# Fitting a minibinder to a DUF1311 protein, one side chain at a time

How do you grip a surface that mixes bulky aromatic rings, charged side chains and stretches of loop backbone? The rings call for a nonpolar cover, while the charges and backbone groups need polar partners to replace the water they give up. That is the problem posed by this site on a DUF1311 domain-containing protein from Comamonadaceae.

The target sequence is: MKAILRITAWACFALASTAAFAQEYKLSPEYRKCSNAVVPGETEGGAFSVCNRAELKRQDVTLNEVYQQLKGQLSGKELDALVKGQKAWLKQREDWCQFEKTLGGFPEQNYSWCVLESTLRQIELLRLSIKRLV

The starting design is a helical minibinder of 87 residues: MNLDNLDNIEDALDATDDLIALLKEHADDSNEEISREVRRGYREIIKALRDIKENSKDEEDRKIAKMALFVLESPGFLYAVKKFYYN

Structure prediction before any mutation:
């Protein structure tokens, strides 16, 4: 019984940290609702993985929009370099997140979060690149 | 935090309480010694809890370890811990 109370307190800490995290990475309201509904003791960490995958699907749309916007502002060698760099990033994301999958007690949460976080960072890098051209 | 004898559940939970206290206290003002302690503590606690979850003969301890791991590897918890990984 006392262990459950301690773990509940840890979960409160983790939820507060999730709010700060969501603000920093501009995660959607849908992600916040999903992650806040996760209940300890659910199967094999699947609930956070579900939230991460759903958010990735949303953020992939944003990634493509920002990427196409940047592509539209470039031509010739600069465009070729962007395309090559983005392809390399996609490969690195997959390979690295497969490695991160091996580091935790819940592999699918580790993987899905790694892919989501990497995608959020890439969106910001692409946005910064667009701002440099304006 | 005491990282000796983490093969029993109560010591793993005590170490986790200490880890969280460090995360709260030093979120904005960490130094290399604190960061090293956080990184080592997180690694050893996860290792211990995983071992209890997989290998303990006590069903209740396995359940507690599984619940603890679920929190410790949550995105919010990882966000808090990862702040200490880049020193």
């Amino acid at each position: 019984m006392k262990a459950i109370l301690r773990i509940t307190a840890w979960a409160c800490f983790a939820l507060a940290s999730t709010a700060a995290f969501a603000q920093e990475y501009k995660l959607s309201p849908e992600y916040r609702k999903c992650s806040n509904a996760v209940v300890p003791g659910e199967t094999e960490g699947g609930a956070f993985s579900v939230c991460n995958r759903a958010e990735l699907k949303r953020q992939d749309v944003t990634l493509n929009e920002v990427y196409q916007q940047l592509k539209g502002q470039l031509s010739g060698k600069e465009l070729d370099a962007l395309v090559k760099g983005q392809k390399a990033w996609l490969k690195q994301r997959e390979d690295w997140c497969q490695f991160e999958k091996t580091l935790g007690g819940f592999p699918e949460q580790n993987y899905s979060w790694c892919v989501l976080e990497s995608t959020l960072r890439q969106i910001e890098l692409l946005r910064l690149s667009i701002k440099r051209l304006v | 935090m005491n990282l000796d004898n983490l093969d029993n559940i109560e010591d793993a939970l005590d170490a986790t309480d200490d880890l969280i206290a460090l995360l709260k206290e030093h979120a904005d003002d960490s130094n290399e010694e604190i960061s090293r302690e956080v990184r080592r503590g997180y690694r050893e606690i996860i290792k211990a809890l995983r071992d209890i979850k997989e290998n303990s003969k006590d069903e209740e301890d396995r359940k507690i370890a599984k619940m603890a791991l679920f929190v410790l590897e949550s995105p919010g918890f990882l966000y808090a811990v990862k702040k200490f990984y880049y020193n």

All structures and outcomes here are computed predictions, and none is measured in the lab.

At the start, the binder's first helix lies along the target's R6, W10 and F13. Its third helix reaches the target's F48 and the loops around P40 and F106, with the second helix nearby, and its fourth meets the target from F13 to E24. Each round makes one change to the template, meaning the best design so far, and only an improvement is carried forward.

## Round 1: What does R50K do in the second helix?

R50K leaves predicted binding about the same, so the template keeps arginine. The binder's R50 donates a hydrogen bond to the backbone of the target's L103. Lysine bonds to the backbone of neighboring T102 instead and rests against the target's G104. Both side chains are long, positive donors, and in this pose either seems able to find a partner.

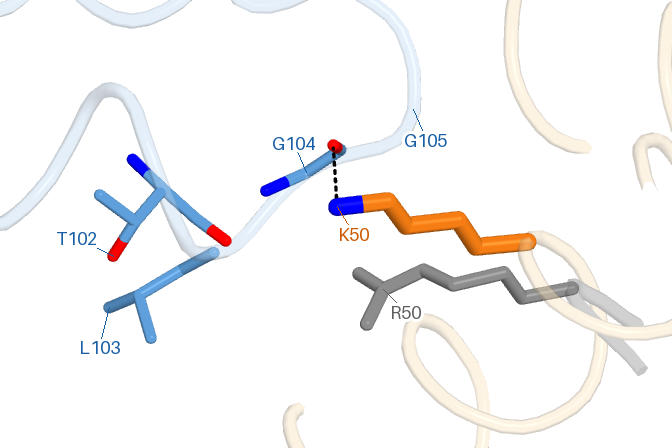
R50K beside target residues T102 to G105, with the old side chain in gray, the new one in orange and the target's residues in blue. Each close-up shows one of several predicted models, with close polar atoms joined by dashes; the discussion ignores those that don't recur across predictions.

## Round 2: How does I20E fare in the first helix?

With I20E, the design is expected to bind about as well as before, and the template stays. Isoleucine lies against the target's W10 and F13, and so does glutamate. Its methylene groups may supply enough nonpolar surface to stand in for isoleucine, despite the charge at the tip.

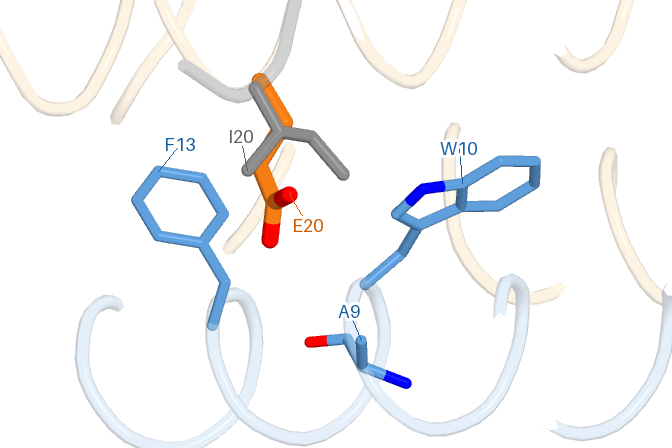
I20E with the target's A9, W10 and F13.

## Round 3: What happens with F77I in the fourth helix?

F77I is neither a better nor a poorer predicted binder, and it is not adopted. Phenylalanine and isoleucine both touch the target's F13 and A14. This suggests that a hydrophobic side chain can do the job here without being aromatic.

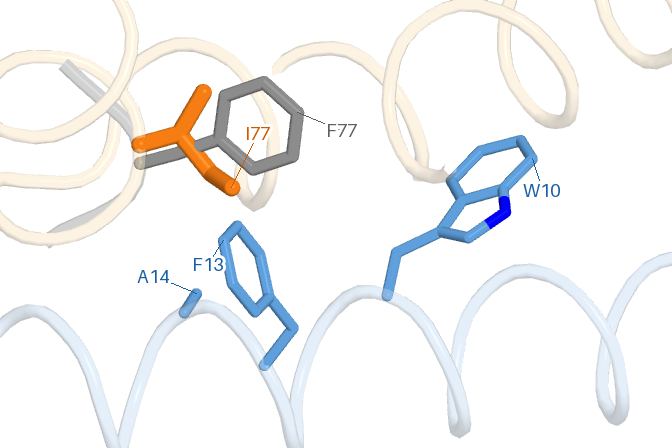
F77I with the target's W10, F13 and A14.

## Round 4: What comes of E73N at the end of the third helix?

E73N gives a better predicted binder and becomes the template. Glutamate sits against the target's G104 and hydrogen bonds to the backbone of G105 and F106. Asparagine bonds to a different target loop, at the backbone of T43, while leaning on F106. Its neutral amide can both donate and accept hydrogen bonds, which suits a backbone partner.

The surroundings shift too. The binder's I46 now meets the target's G105 and F106, and the binder's R50 forms a salt bridge with the target's E44, although the binder's F70 gives up the target's G45 and F106. Removing a negative charge near E44 may favor this arrangement.

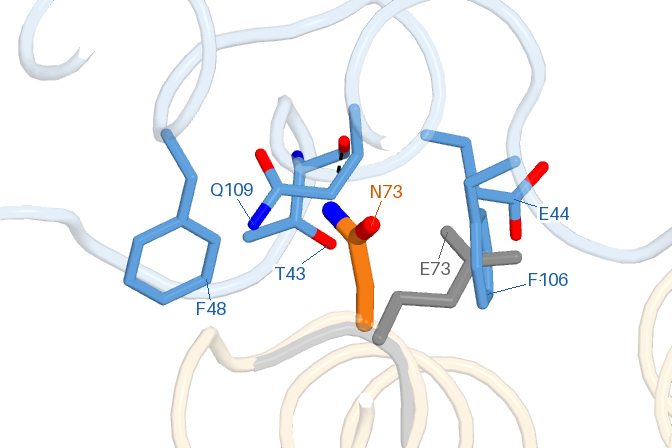
E73N with the target's T43, E44, F48, F106 and Q109, the old binder overlaid on the new pose.

## Round 5: Where does Y85D lead?

Y85D is expected to be a weaker binder and is set aside. In the current template, this tyrosine in the fourth helix lies against the target's L103 and hydrogen bonds to its backbone. Aspartate makes no lasting contact, probably because it lacks the ring's reach and nonpolar surface. The salt bridge from the binder's R50 to the target's E44 also disappears.

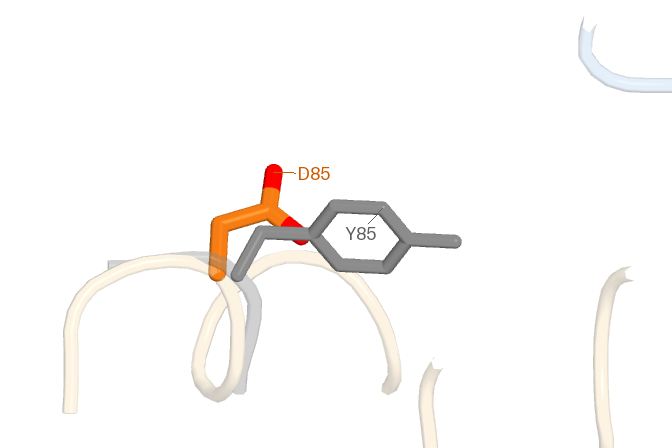
Y85D, with the old binder overlaid on the new pose.

## Round 6: How does N73R compare?

N73R is a far poorer predicted binder, so asparagine stays. Arginine still touches the target's F106, and its backbone bonds to the target's Q109, but the hydrogen bond to T43 is gone. The binder's R50 also loses its hold on the target's G105 and F106. Since asparagine outdoes both glutamate and arginine, this spot between loops appears to prefer a compact, neutral group to a longer one of either charge.

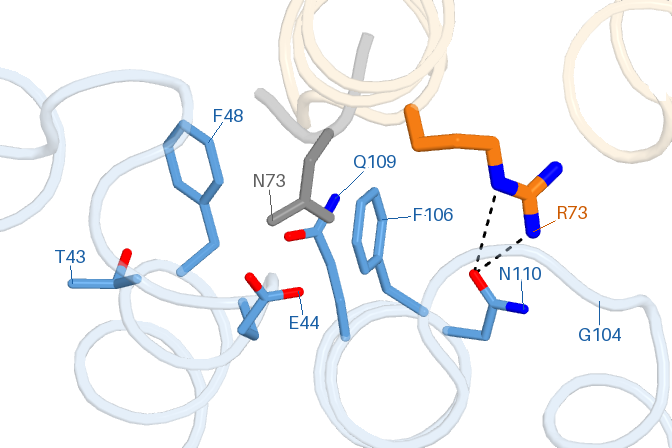
N73R among target residues including T43, E44, F48, F106 and Q109.

## Round 7: What does Y86Q do near the binder's tail?

The Y86Q design is expected to be a weaker binder and is dropped. From its loop, tyrosine rests against the target's W96, E100 and L103 and hydrogen bonds to E100. Glutamine can form hydrogen bonds too, but it settles on no target residue, perhaps for want of a broad ring to hold it in place.

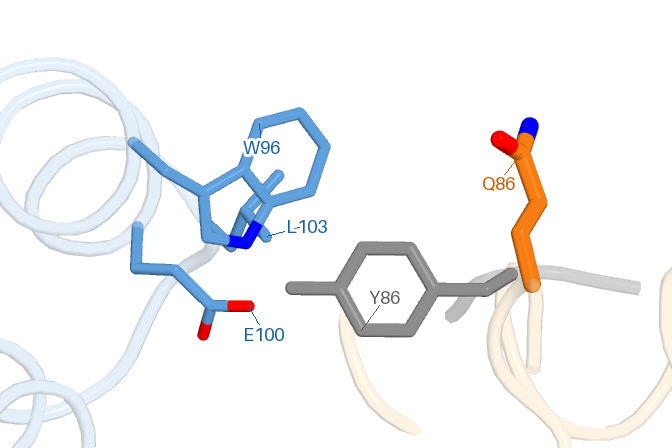
Y86Q with the target's W96, E100 and L103.

## Round 8: And what about Y86F?

Y86F also makes a poorer predicted binder, leaving tyrosine in the template. Phenylalanine keeps the contact with the target's W96 but loses E100 and L103. Together with the glutamine result, this suggests that the ring and hydroxyl work as a pair in this template. Both changes also break the salt bridge between the binder's R50 and the target's E44, so the cost may not be purely local.

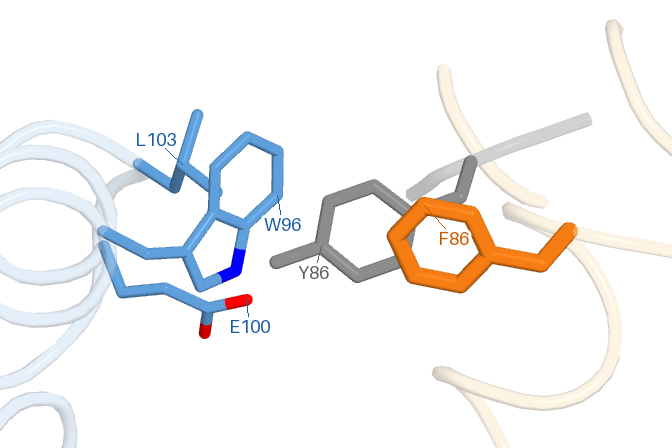
Y86F with the target's W96, E100 and L103.

## Round 9: What is the effect of I46Y in the second helix?

A weaker binder is expected from I46Y, and the change is not kept. Isoleucine touches the target's G105 and F106, whereas tyrosine meets only G105. One helical turn away, the binder's R50 loses the target's E44, G105 and F106. The larger ring may keep this helix from settling against the loops.

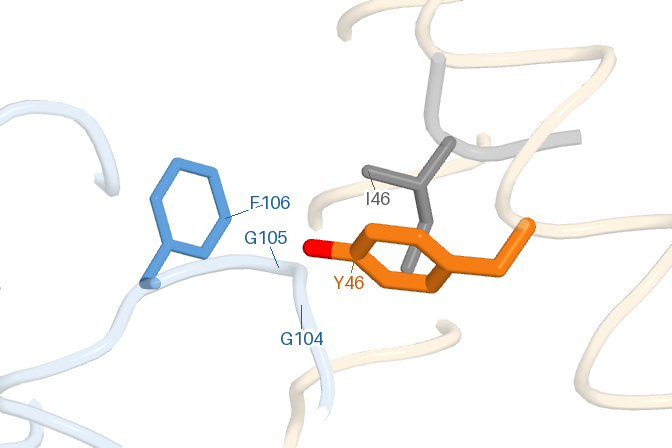
I46Y with the target's G104, G105 and F106.

## Round 10: How does T16L play out in the first helix?

T16L is a far better predicted binder and becomes the template, which now carries E73N and T16L. Threonine and leucine both lie against the target's W10, so the partner is unchanged. Leucine, however, offers the indole ring a larger, wholly nonpolar surface, and it favors a helix more than threonine does. Either property could contribute.

Elsewhere, the binder's A68 joins in against W10, its M67 reaches the target's P40, and the backbone of its N73 bonds to the target's Q109. Some contacts lapse, including a salt bridge from the binder's K82 to the target's E117.

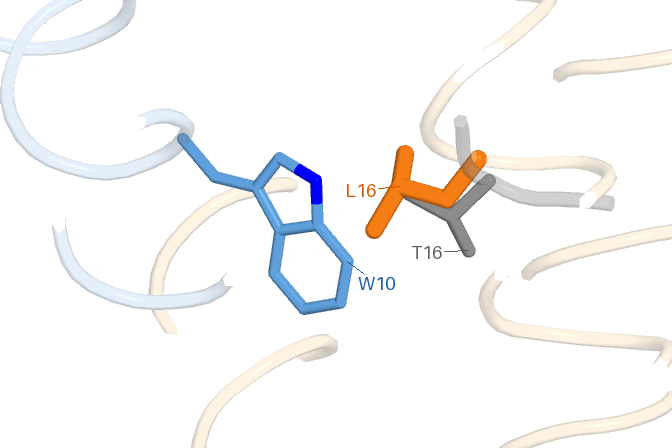
T16L with the target's W10.

## Round 11: What follows from L72M in the third helix?

L72M is expected to be a much weaker binder, so leucine remains. Both side chains touch the target's F106. The backbone of the binder's P75 loses a hydrogen bond to the target's W113, but other contacts appear. The branched shape of leucine may fit better than flexible methionine, though the contacts do not explain so large a drop.

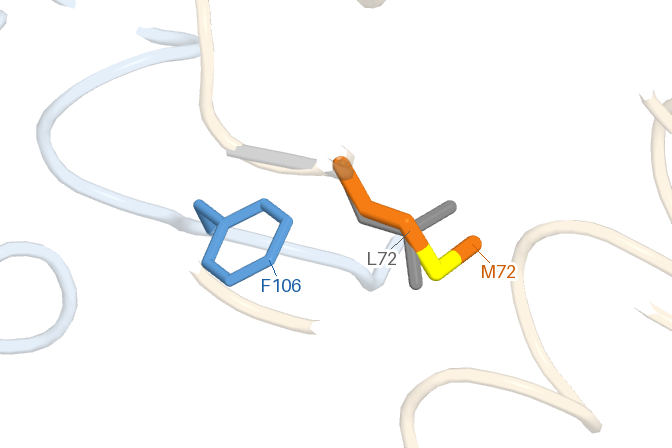
L72M with the target's F106.

## Round 12: What does F77Y bring?

F77Y yields a far poorer predicted binder and is discarded. Phenylalanine now touches only the target's F13, while tyrosine adds W10 and A14 and hydrogen bonds to the W10 backbone. However, the binder's P75 and Y79 lose the target's W113, and the binder's N73 switches its hydrogen bond from the target's T43 to E44.

Isoleucine is tolerated here in an earlier template, so the hydroxyl is the likely trouble: accommodating it may shift the rest of the interface. Extra contacts at one residue need not help the whole design.

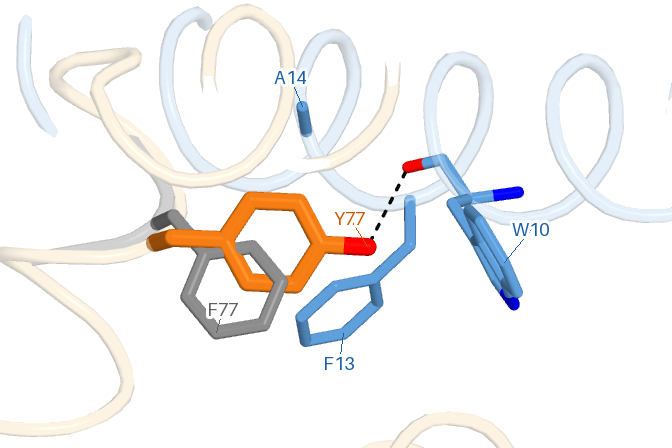
F77Y with the target's W10, F13 and A14.

## Round 13: How does the design respond to E10L?

With E10L it is expected to be a much weaker binder, and glutamate is retained. The binder's E10, in the first helix, forms a salt bridge with the target's R6. Leucine only grazes that arginine and cannot balance its charge. The lost ion pair is a plausible cause, although contacts with the target's W113 slip here too.

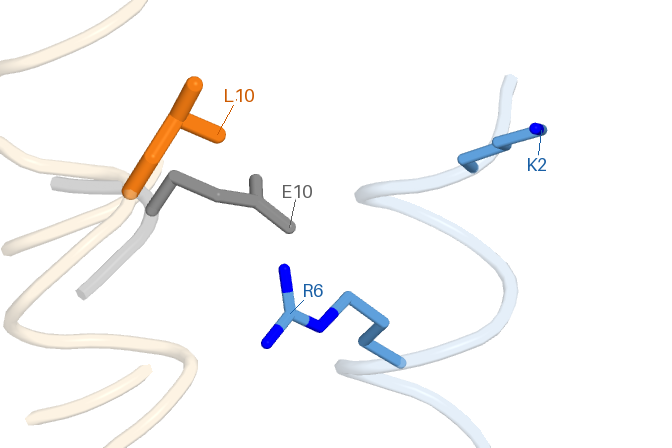
E10L with the target's K2 and R6.

## Round 14: What does L69R do in the third helix?

L69R is a far poorer predicted binder, and the template is unchanged. Arginine touches the target's F106 as leucine does, but the nearby polar network comes apart. The binder's R50 loses its links to the target's E44 and G105, and the binder's N73 loses its bond to the target's T43. A long, positive side chain may crowd or compete with those interactions.

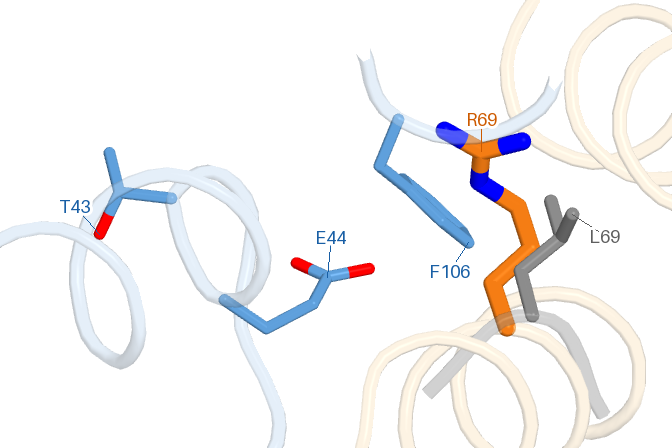
L69R with the target's T43, E44 and F106.

## Round 15: What happens with K66L?

K66L, also in the third helix, is expected to make a much weaker binder and is left out. Lysine has no persistent partner on the target, whereas leucine meets the target's G41. Meanwhile, the hydrogen bond from the binder's N73 moves from the target's T43 to E44, and the binder's P75 loses its bond to the target's W113. The new contact may nudge the loop out of register, though that evidence is indirect.

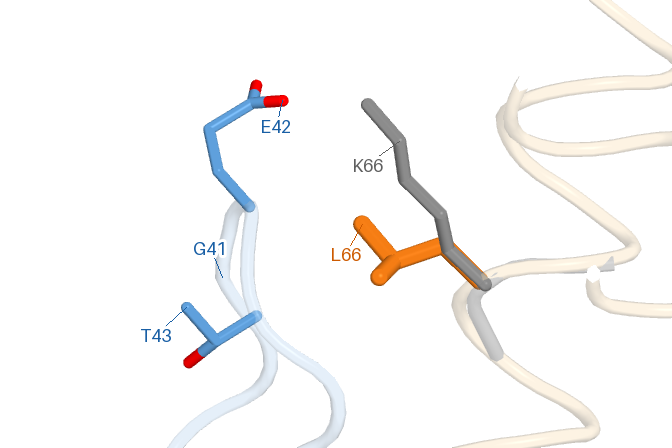
K66L with the target's G41, E42 and T43.

## Round 16: How does S74A fare between the third and fourth helices?

S74A produces a far poorer predicted binder, so serine stays. Serine sits against the target's F48, while alanine only brushes the target's A14, F48 and Q109. Next door, the binder's P75 loses its backbone bond to the target's W113. Serine often caps the start of a helix, so its hydroxyl may help shape this turn, although the contacts do not establish that.

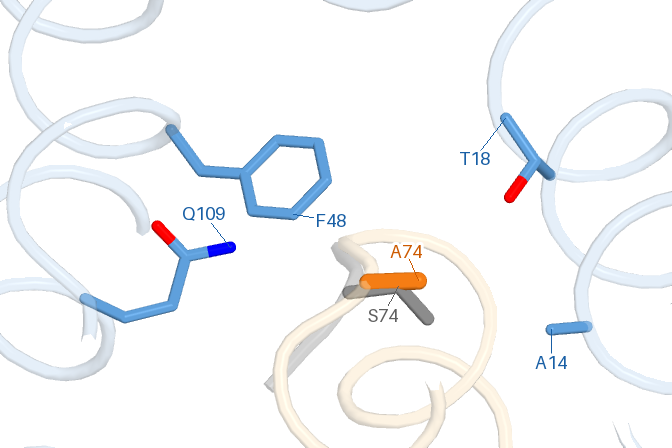
S74A with the target's A14, T18, F48 and Q109.

## The design with T16L and E73N

The best design overall carries T16L and E73N. It is a far better predicted binder than the start, and its interface is modelled with confidence.

Its sequence is: MNLDNLDNIEDALDALDDLIALLKEHADDSNEEISREVRRGYREIIKALRDIKENSKDEEDRKIAKMALFVLNSPGFLYAVKKFYYN

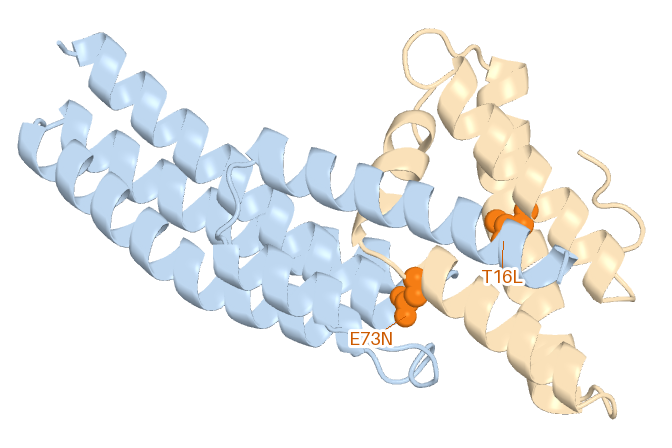
The whole final complex, with the target in pale blue, the binder in pale orange and the T16L and E73N side chains as orange spheres.

## What this target wants from a binder

Around the target's W10 and F13, the predictions favor a nonpolar cover, notably leucine at binder position 16, alongside the binder's L13, I20, A68, V71 and F77. In the starting design, position 20 tolerates glutamate and position 77 isoleucine, but tyrosine at 77 is costly in the later template. The target's R6 is met by the binder's acidic E10, D14 and D17, and trading E10 for leucine is strongly disfavored.

At the target's loops, the predictions favor a compact, neutral asparagine at binder position 73, bonded to the target's T43 backbone, with the binder's R50 paired to the target's E44. The binder's branched I46, L69 and L72 surround the target's F106, and the bulkier, charged or more flexible replacements tried there all fare worse.

Further along, the models favor keeping the binder's S74 and P75 against the target's F48, and the fourth helix against the target's W113, where a lost backbone hydrogen bond accompanies many of the large setbacks. They also favor leaving the binder's K66, Y85 and Y86 alone, even though none holds a stable contact in the final complex. Above all, the predictions argue against adding a local contact at the expense of the hydrogen bonds around it.